The target is a bacterial PhnA protein N-terminal proteobacterial domain-containing protein.

Target sequence: MAKGREKHQARLDAIGLLGKDLARRADKKCELCEGKGDLRPYDTAPDEEPSLDTIALFCADCRARLDGRDDPPETLRFLEIAIWNEHPPVQSSARTLIRRVDAPWARAALDML

Starting minibinder sequence: NRDIRYIEKLIAYIYELIEEIERLLPLVTKPKYRRTFRRVKRRALRSAERVARRVRRGDRDYARLEREAMRAMRKLAKVRYDVRQEIAIERAQQ

Predicted structure:
């Protein structure tokens, strides 16, 4: 029990140490949609060591989308850009989201992958 | 080689995106979209040629070559997105 709490806190501390580098990489914007609302680190690979290859900076809307919120397809066209992001946590999150989108533009984008 | 085929597919998509944007640009009136596209197109073509050349010369750092091609794809996709948004704005103002 104490070791589990220490591991959890150590992980939060490690993510916290990425904050300046993460904000600089993200240009202080959501790395999925470039929105600015309530930006927070998002842990895309909880089983891996926290790094700029596993943590991304996402707005509240994009965190909700990843957590299952069903948004209208027309509001998600930013995914046509984000699926080509060079940073693995952003690219993988964008590709996860676009696969859920039932729209001709999303199918066309997926054909390019 | 699966990695090489994927890289060549990415290069082909760079050209397809360029062609699509060229078809969209006449539908916008502001000159800044064509200026931005010219710069992004030039850089994307240089990246595509560099990646293709490195593949021909046997460069095996496929992950790096893929990332360079994807960076070009992302910048072109952003131009397409911005042009489409401007078209929609102009249509709504009619």
């Amino acid at each position: 029990m104490a070791k589990g709490r220490e591991k959890h806190q150590a992980r939060l501390d490690a993510i916290g140490l990425l904050g300046k580098d993460l904000a600089r990489r993200a240009d202080k914007k959501c790395e999925l949609c470039e929105g600015k609302g309530d930006l927070r680190p998002y842990d895309t690979a909880p089983d891996e060591e926290p790094s700029l290859d596993t943590i991304a900076l996402f707005c509240a809307d994009c965190r909700a989308r990843l957590d299952g919120r069903d948004d209208p397809p027309e509001t998600l066209r930013f995914l046509e850009i984000a699926i080509w992001n060079e940073h693995p946590p952003v690219q993988s999150s964008a590709r996860t989201l676009i696969r859920r989108v039932d729209a001709p533009w999303a199918r066309a984008a997926l054909d390019m992958l | 080689n699966r990695d090489i085929r994927y890289i060549e597919k990415l290069i082909a998509y760079i050209y397809e995106l360029i062609e699509e944007i060229e078809r969209l640009l006449p539908l916008v009136t502001k000159p800044k979209y064509r200026r931005t596209f010219r710069r992004v197109k030039r850089r994307a073509l240089r990246s595509a040629e560099r990646v293709a050349r490195r593949v021909r010369r046997g460069d095996r750092d496929y992950a790096r070559l893929e990332r360079e091609a994807m960076r070009a794809m992302r910048k072109l996709a952003k131009v397409r997105y911005d042009v489409r948004q401007e078209i929609a704005i102009e249509r709504a103002q009619q």

All structures and effects on binding described here are computed estimates, not measurements.

The first candidate combines K78R and R84K in binder helix 3, where K78 rests against target I81 and R84 forms a salt bridge with target E80 near the like-charged target R77. As a result of the pair, predicted affinity decreases sharply, and the starting design remains the incumbent. R78 keeps target I81 and adds a salt bridge to target E34, but K84 loses its bridge, and binder R74 leaves target I81 and N85. These losses may outweigh the gain, though neither mutation can be blamed alone.

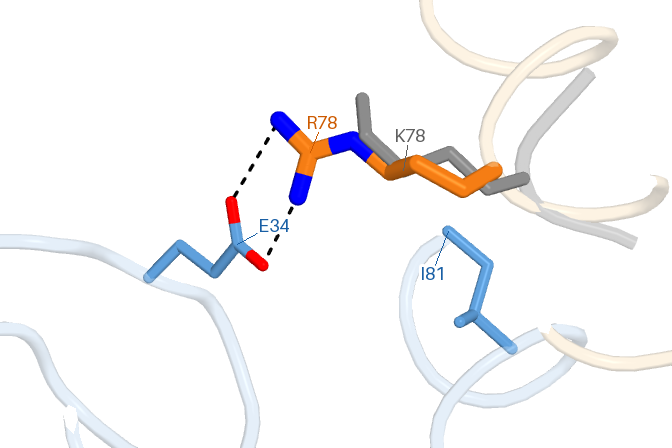
K78R with target E34 and I81, showing the old side chain in gray, the new one in orange and target residues in blue. Throughout, dashed lines are the polar contacts of just the one model drawn; the discussion ignores those that don't recur across predictions.

R71K changes a helix 3 arginine that pairs with target E86. Upon this mutation, the complex is predicted to form far less readily. K71 finds no lasting partner, the pose shifts, and binder Y13 loses its hydrogen bond to the backbone of target D111. Positive charge alone seems insufficient without arginine's reach and broad guanidinium group.

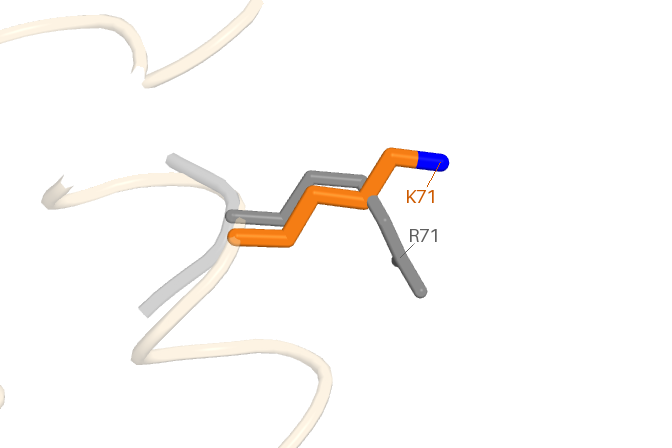
R71K, with the old binder superimposed on the new pose.

M73L replaces a helix 3 methionine lying against target W84. The prediction classes this mutant as affinity-enhancing, and it becomes the incumbent. L73 touches both target I81 and W84, suggesting that a compact, branched side chain suits this hydrophobic patch. In the shifted pose, binder Y6 meets target W84 and hydrogen-bonds to target Q91 and R95, while binder R74 replaces R71 in the salt bridge to target E86.

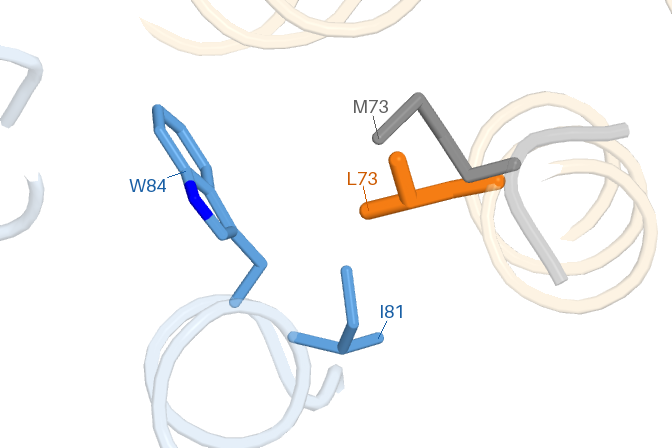
M73L with target I81 and W84, the old binder superimposed on the new pose.

R74Q removes the charge from the binder arginine now paired with target E86. With it in place, the binder is expected to underperform the incumbent by a wide margin. No reliable pose emerges, so the loss of that salt bridge is only a plausible cause.

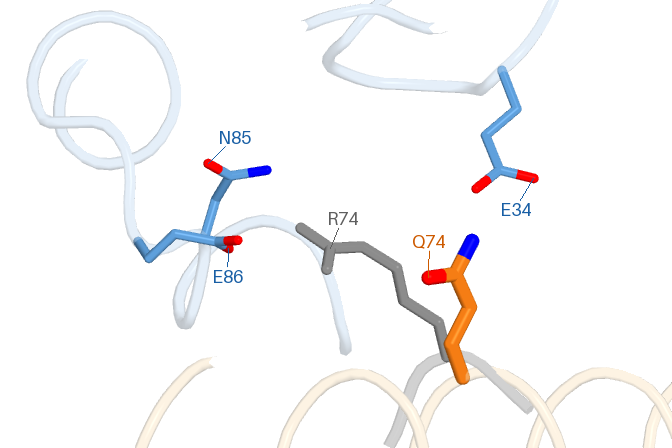
R74Q overlaid on the incumbent's pose, with target E34, N85 and E86.

L73Y puts an aromatic ring where the binder's leucine meets target I81 and W84. Once it is made, the binder is predicted to grip far more loosely than the incumbent. Its placement is uncertain; tyrosine may be too bulky or polar for a site that accepts methionine and leucine.

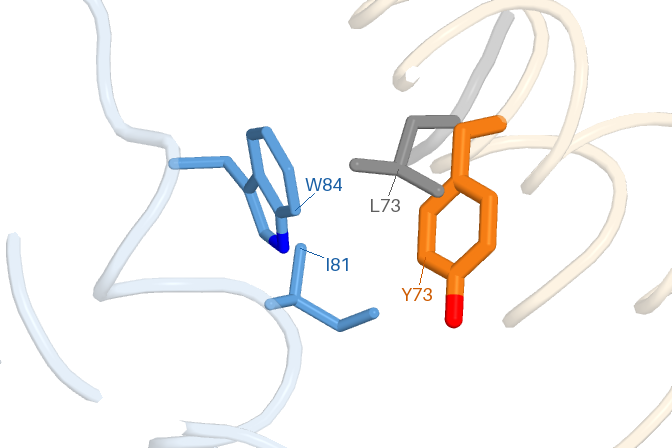
L73Y overlaid on the incumbent's pose, with target I81 and W84.

R74K shortens the binder side chain that bridges to target E86 while keeping its charge. With this mutation, modelled affinity will probably fall steeply. K74 only grazes target I81, and binder Y13 and M70 lose contact with target I81 and E86, respectively. Lysine apparently supplies neither the bridge nor enough packing to replace it.

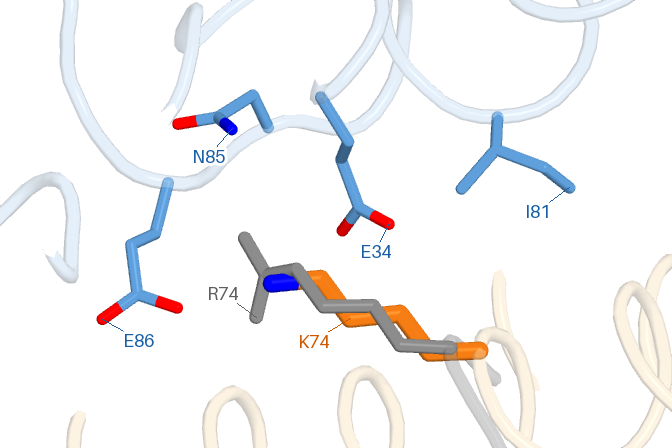
R74K with target E34, I81, N85 and E86.

R80L exchanges a helix 3 arginine, salt-bridged to target E80, for a hydrophobic residue. As a result, predicted affinity decreases greatly. The candidate has no well-defined pose, possibly because leucine leaves the target's carboxylate without its partner.

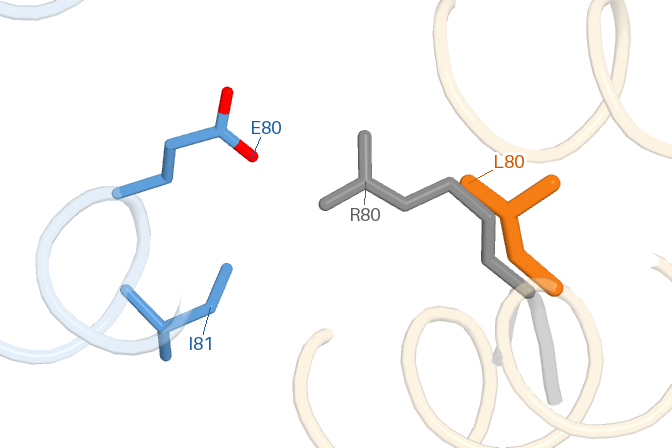
R80L overlaid on the incumbent's pose, with target E80 and I81.

Y13E alters a tyrosine in binder helix 1 that lies across target I81, W84 and M112. Upon this change, the complex is expected to form much less readily. No dependable arrangement is found, and the cost of burying a negative charge among nonpolar residues is a likely reason.

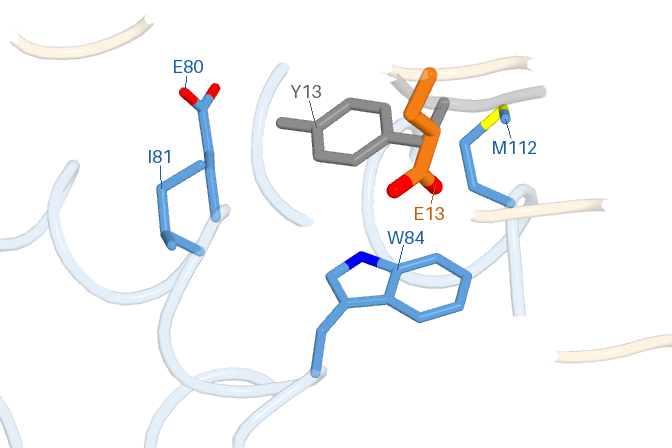
Y13E overlaid on the incumbent's pose, with target E80, I81, W84 and M112.

K9I replaces a helix 1 lysine that leans on target W84 and L113 and hydrogen-bonds to the latter's backbone. The mutant's computed classification is strongly affinity-reducing. Its contacts cannot be assigned, but the isoleucine side chain cannot donate that hydrogen bond, which may explain the decline.

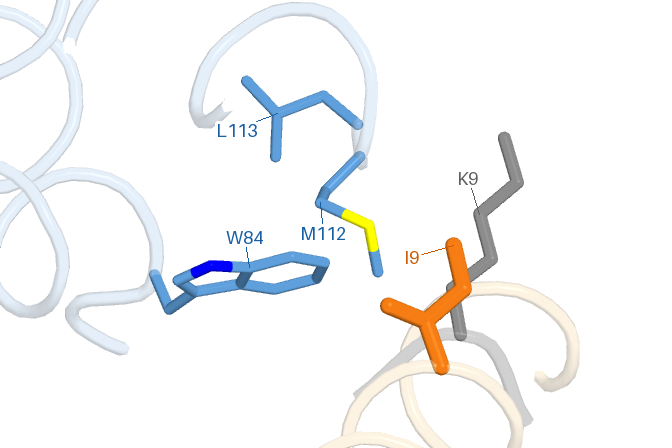
K9I overlaid on the incumbent's pose, with target W84, M112 and L113.

R74I substitutes a branched hydrocarbon for the binder arginine paired with target E86. With it in place, the binder roughly matches the incumbent in predicted affinity, and the mutation is not kept. I74 nestles against target I81, W84 and N85. The pose shifts, restoring the bridge from binder R71 to target E86 but removing the contacts of binder Y6. New packing and the restored bridge seem to offset the losses, a compensation not seen with glutamine or lysine.

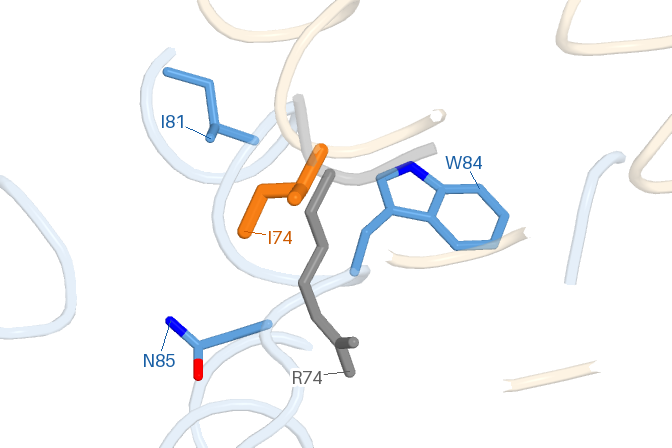
R74I with target I81, W84 and N85, the old binder superimposed on the new pose.

K9F places a phenyl ring where the binder's lysine contacts target W84 and L113. Once it is made, the binder is expected to hold the target far more loosely than the incumbent does. The pose is unresolved, and aromatic bulk appears to be no substitute for the lysine's amino group.

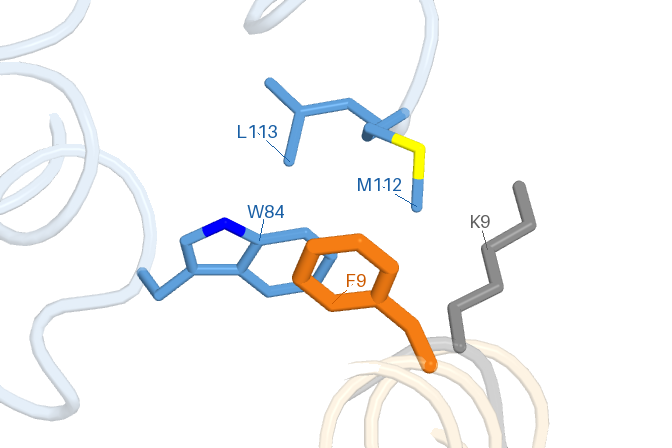
K9F overlaid on the incumbent's pose, with target W84, M112 and L113.

R2K alters a residue at the start of binder helix 1 that only brushes target E86. In this case, computed affinity will probably stay about level, and the incumbent stands. K2 makes no persistent contact, consistent with a peripheral position that contributes little.

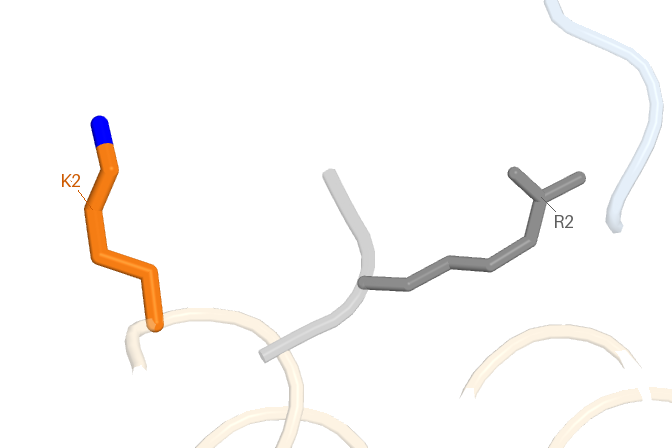
R2K, with the old binder superimposed on the new pose.

L10D replaces a helix 1 leucine that sits against target W84. As a result, modelled affinity drops sharply. No convincing pose is obtained; aspartate presumably removes hydrophobic cover from the indole ring and is itself costly to bury.

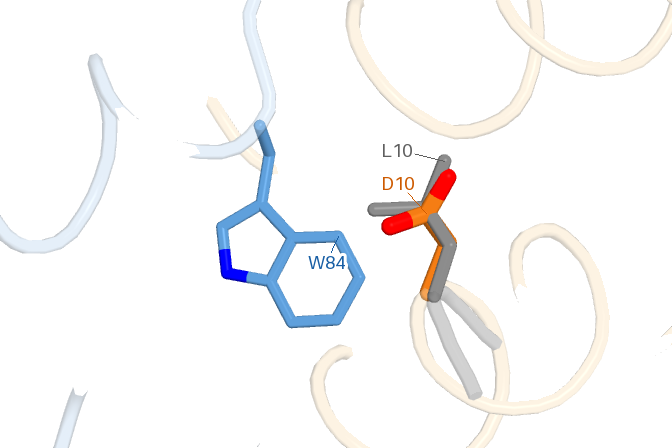
L10D overlaid on the incumbent's pose, with target W84.

E16D and A77E come together, changing a helix 1 residue that touches target M112 and a helix 3 residue that touches target I81. Upon these mutations, the complex is predicted to form far less readily. The binder cannot be placed reliably. A larger, charged residue crowding target I81 is a plausible cause, but the two effects are not separated.

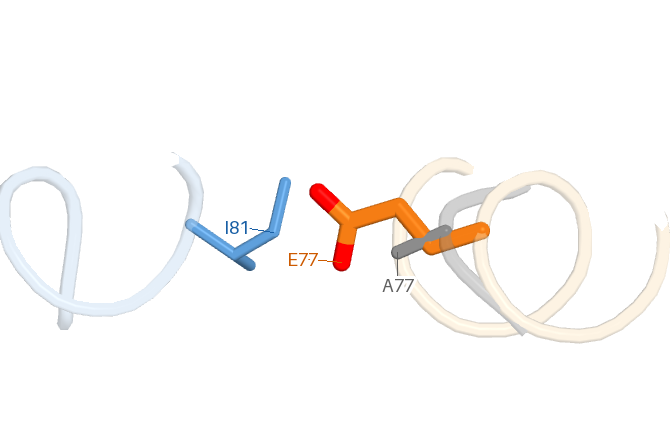
A77E overlaid on the incumbent's pose, with target I81.

K9M keeps a long, flexible side chain where the binder's lysine meets target W84 and L113. The prediction classes this mutant as strongly affinity-reducing, with no settled pose. Since isoleucine, phenylalanine and methionine all fare poorly, the lysine's charge or its hydrogen bond to the target backbone probably matters more than its shape.

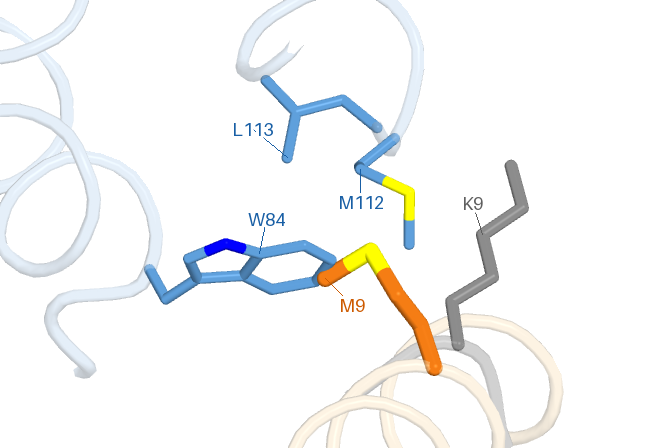
K9M overlaid on the incumbent's pose, with target W84, M112 and L113.

M70L and R84K both fall in binder helix 3, where M70 contacts target W84 and E86, and R84 lies near the positive target R77. With both in place, the binder is predicted to outperform the incumbent, and the pair is carried forward. L70 keeps the same partners, while K84 has no stable contact. The pose shifts, bringing binder R67 and R71 against target E86 and binder R74 against target W84, as binder Y6 disengages. Better packing or reduced repulsion could contribute, and neither mutation can be credited alone.

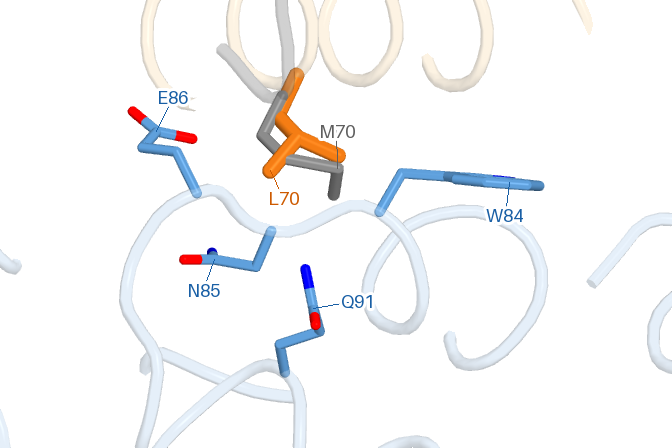
M70L with target W84, N85, E86 and Q91, the old binder superimposed on the new pose.

R71G deletes a binder side chain that now both rests on target E86 and forms a salt bridge with it. Once it is made, the modelled grip is far looser than the incumbent's. No trustworthy pose results. As with R71K, losing the bridge is a likely cause, and glycine may also destabilize the helix.

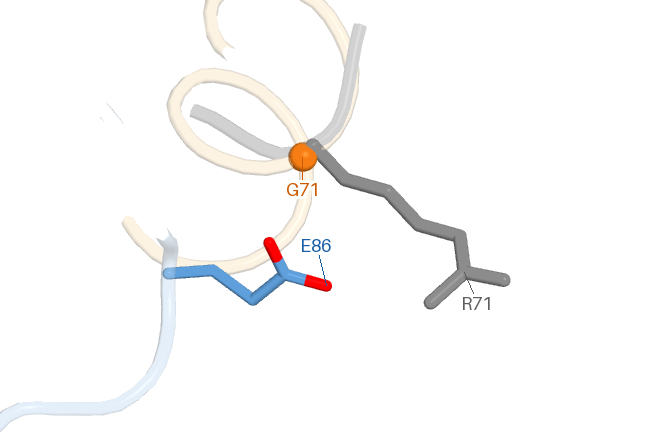
R71G overlaid on the incumbent's pose, with target E86.

Y13A removes the binder's aromatic ring from its place against target W84 and M112. With this mutation, affinity is expected to increase, and the candidate becomes the incumbent. A13 hardly reaches either residue, but binder L17 now meets target M112, binder K9 settles against target L113, and binder Y6 hydrogen-bonds to target R95. Binder R74 loses its contact with target N85 and its bridge to target E86. Alanine may let helix 1 seat better without introducing the charge that glutamate does.

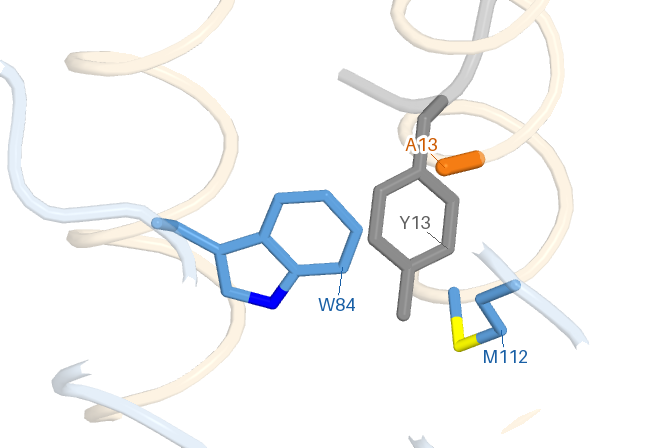
Y13A with target W84 and M112.

L70Q and R80Y change the binder leucine lying on target W84 and E86 and an arginine that now only skims target E80 and M112. As a result of the pair, predicted affinity decreases greatly. Q70 stays on target E86 and hydrogen-bonds to target Q91 but leaves target W84, while Y80 merely grazes target M112. Despite some gains along helix 3, binder Y6 and K9 lose their holds on target R95 and L113. Reduced hydrophobic packing and a looser helix 1 may be responsible, though each mutation's share is unknown.

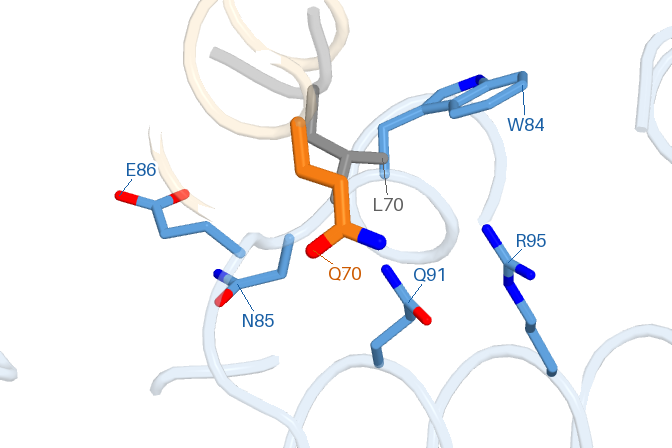
L70Q with target W84, N85, E86, Q91 and R95.

The best design overall carries Y13A, M70L, M73L and R84K. It has a confidently modelled interface and is predicted to bind far better than the starting design.

Final sequence: NRDIRYIEKLIAAIYELIEEIERLLPLVTKPKYRRTFRRVKRRALRSAERVARRVRRGDRDYARLEREALRALRKLAKVRYDVKQEIAIERAQQ

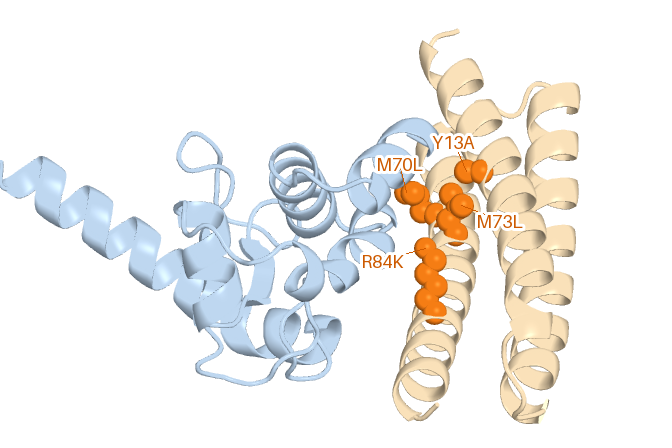
The final complex, with the target in pale blue, the binder in pale orange and side chains that differ from the start as orange spheres.

The predictions favor a binder that covers target I81, W84 and M112 with aliphatic side chains: leucine at binder positions 10, 17, 70 and 73, and alanine at 77, with a small alanine at 13. Binder K78 and Y81 add packing on target I81. Around this core, they favor binder K9 for the backbone of target L113 and binder R71 for target E86. Binder Y6 also reaches target R95, and binder K84 pairs with target E80 in the final model, although these contacts vary with the pose.

The predictions disfavor acidic residues facing the hydrophobic patch, tyrosine at binder position 73, and nonpolar replacements for binder K9. They also caution against exchanging a salt-bridging arginine at binder position 71, 74 or 80, even for lysine, unless new contacts make up for the loss.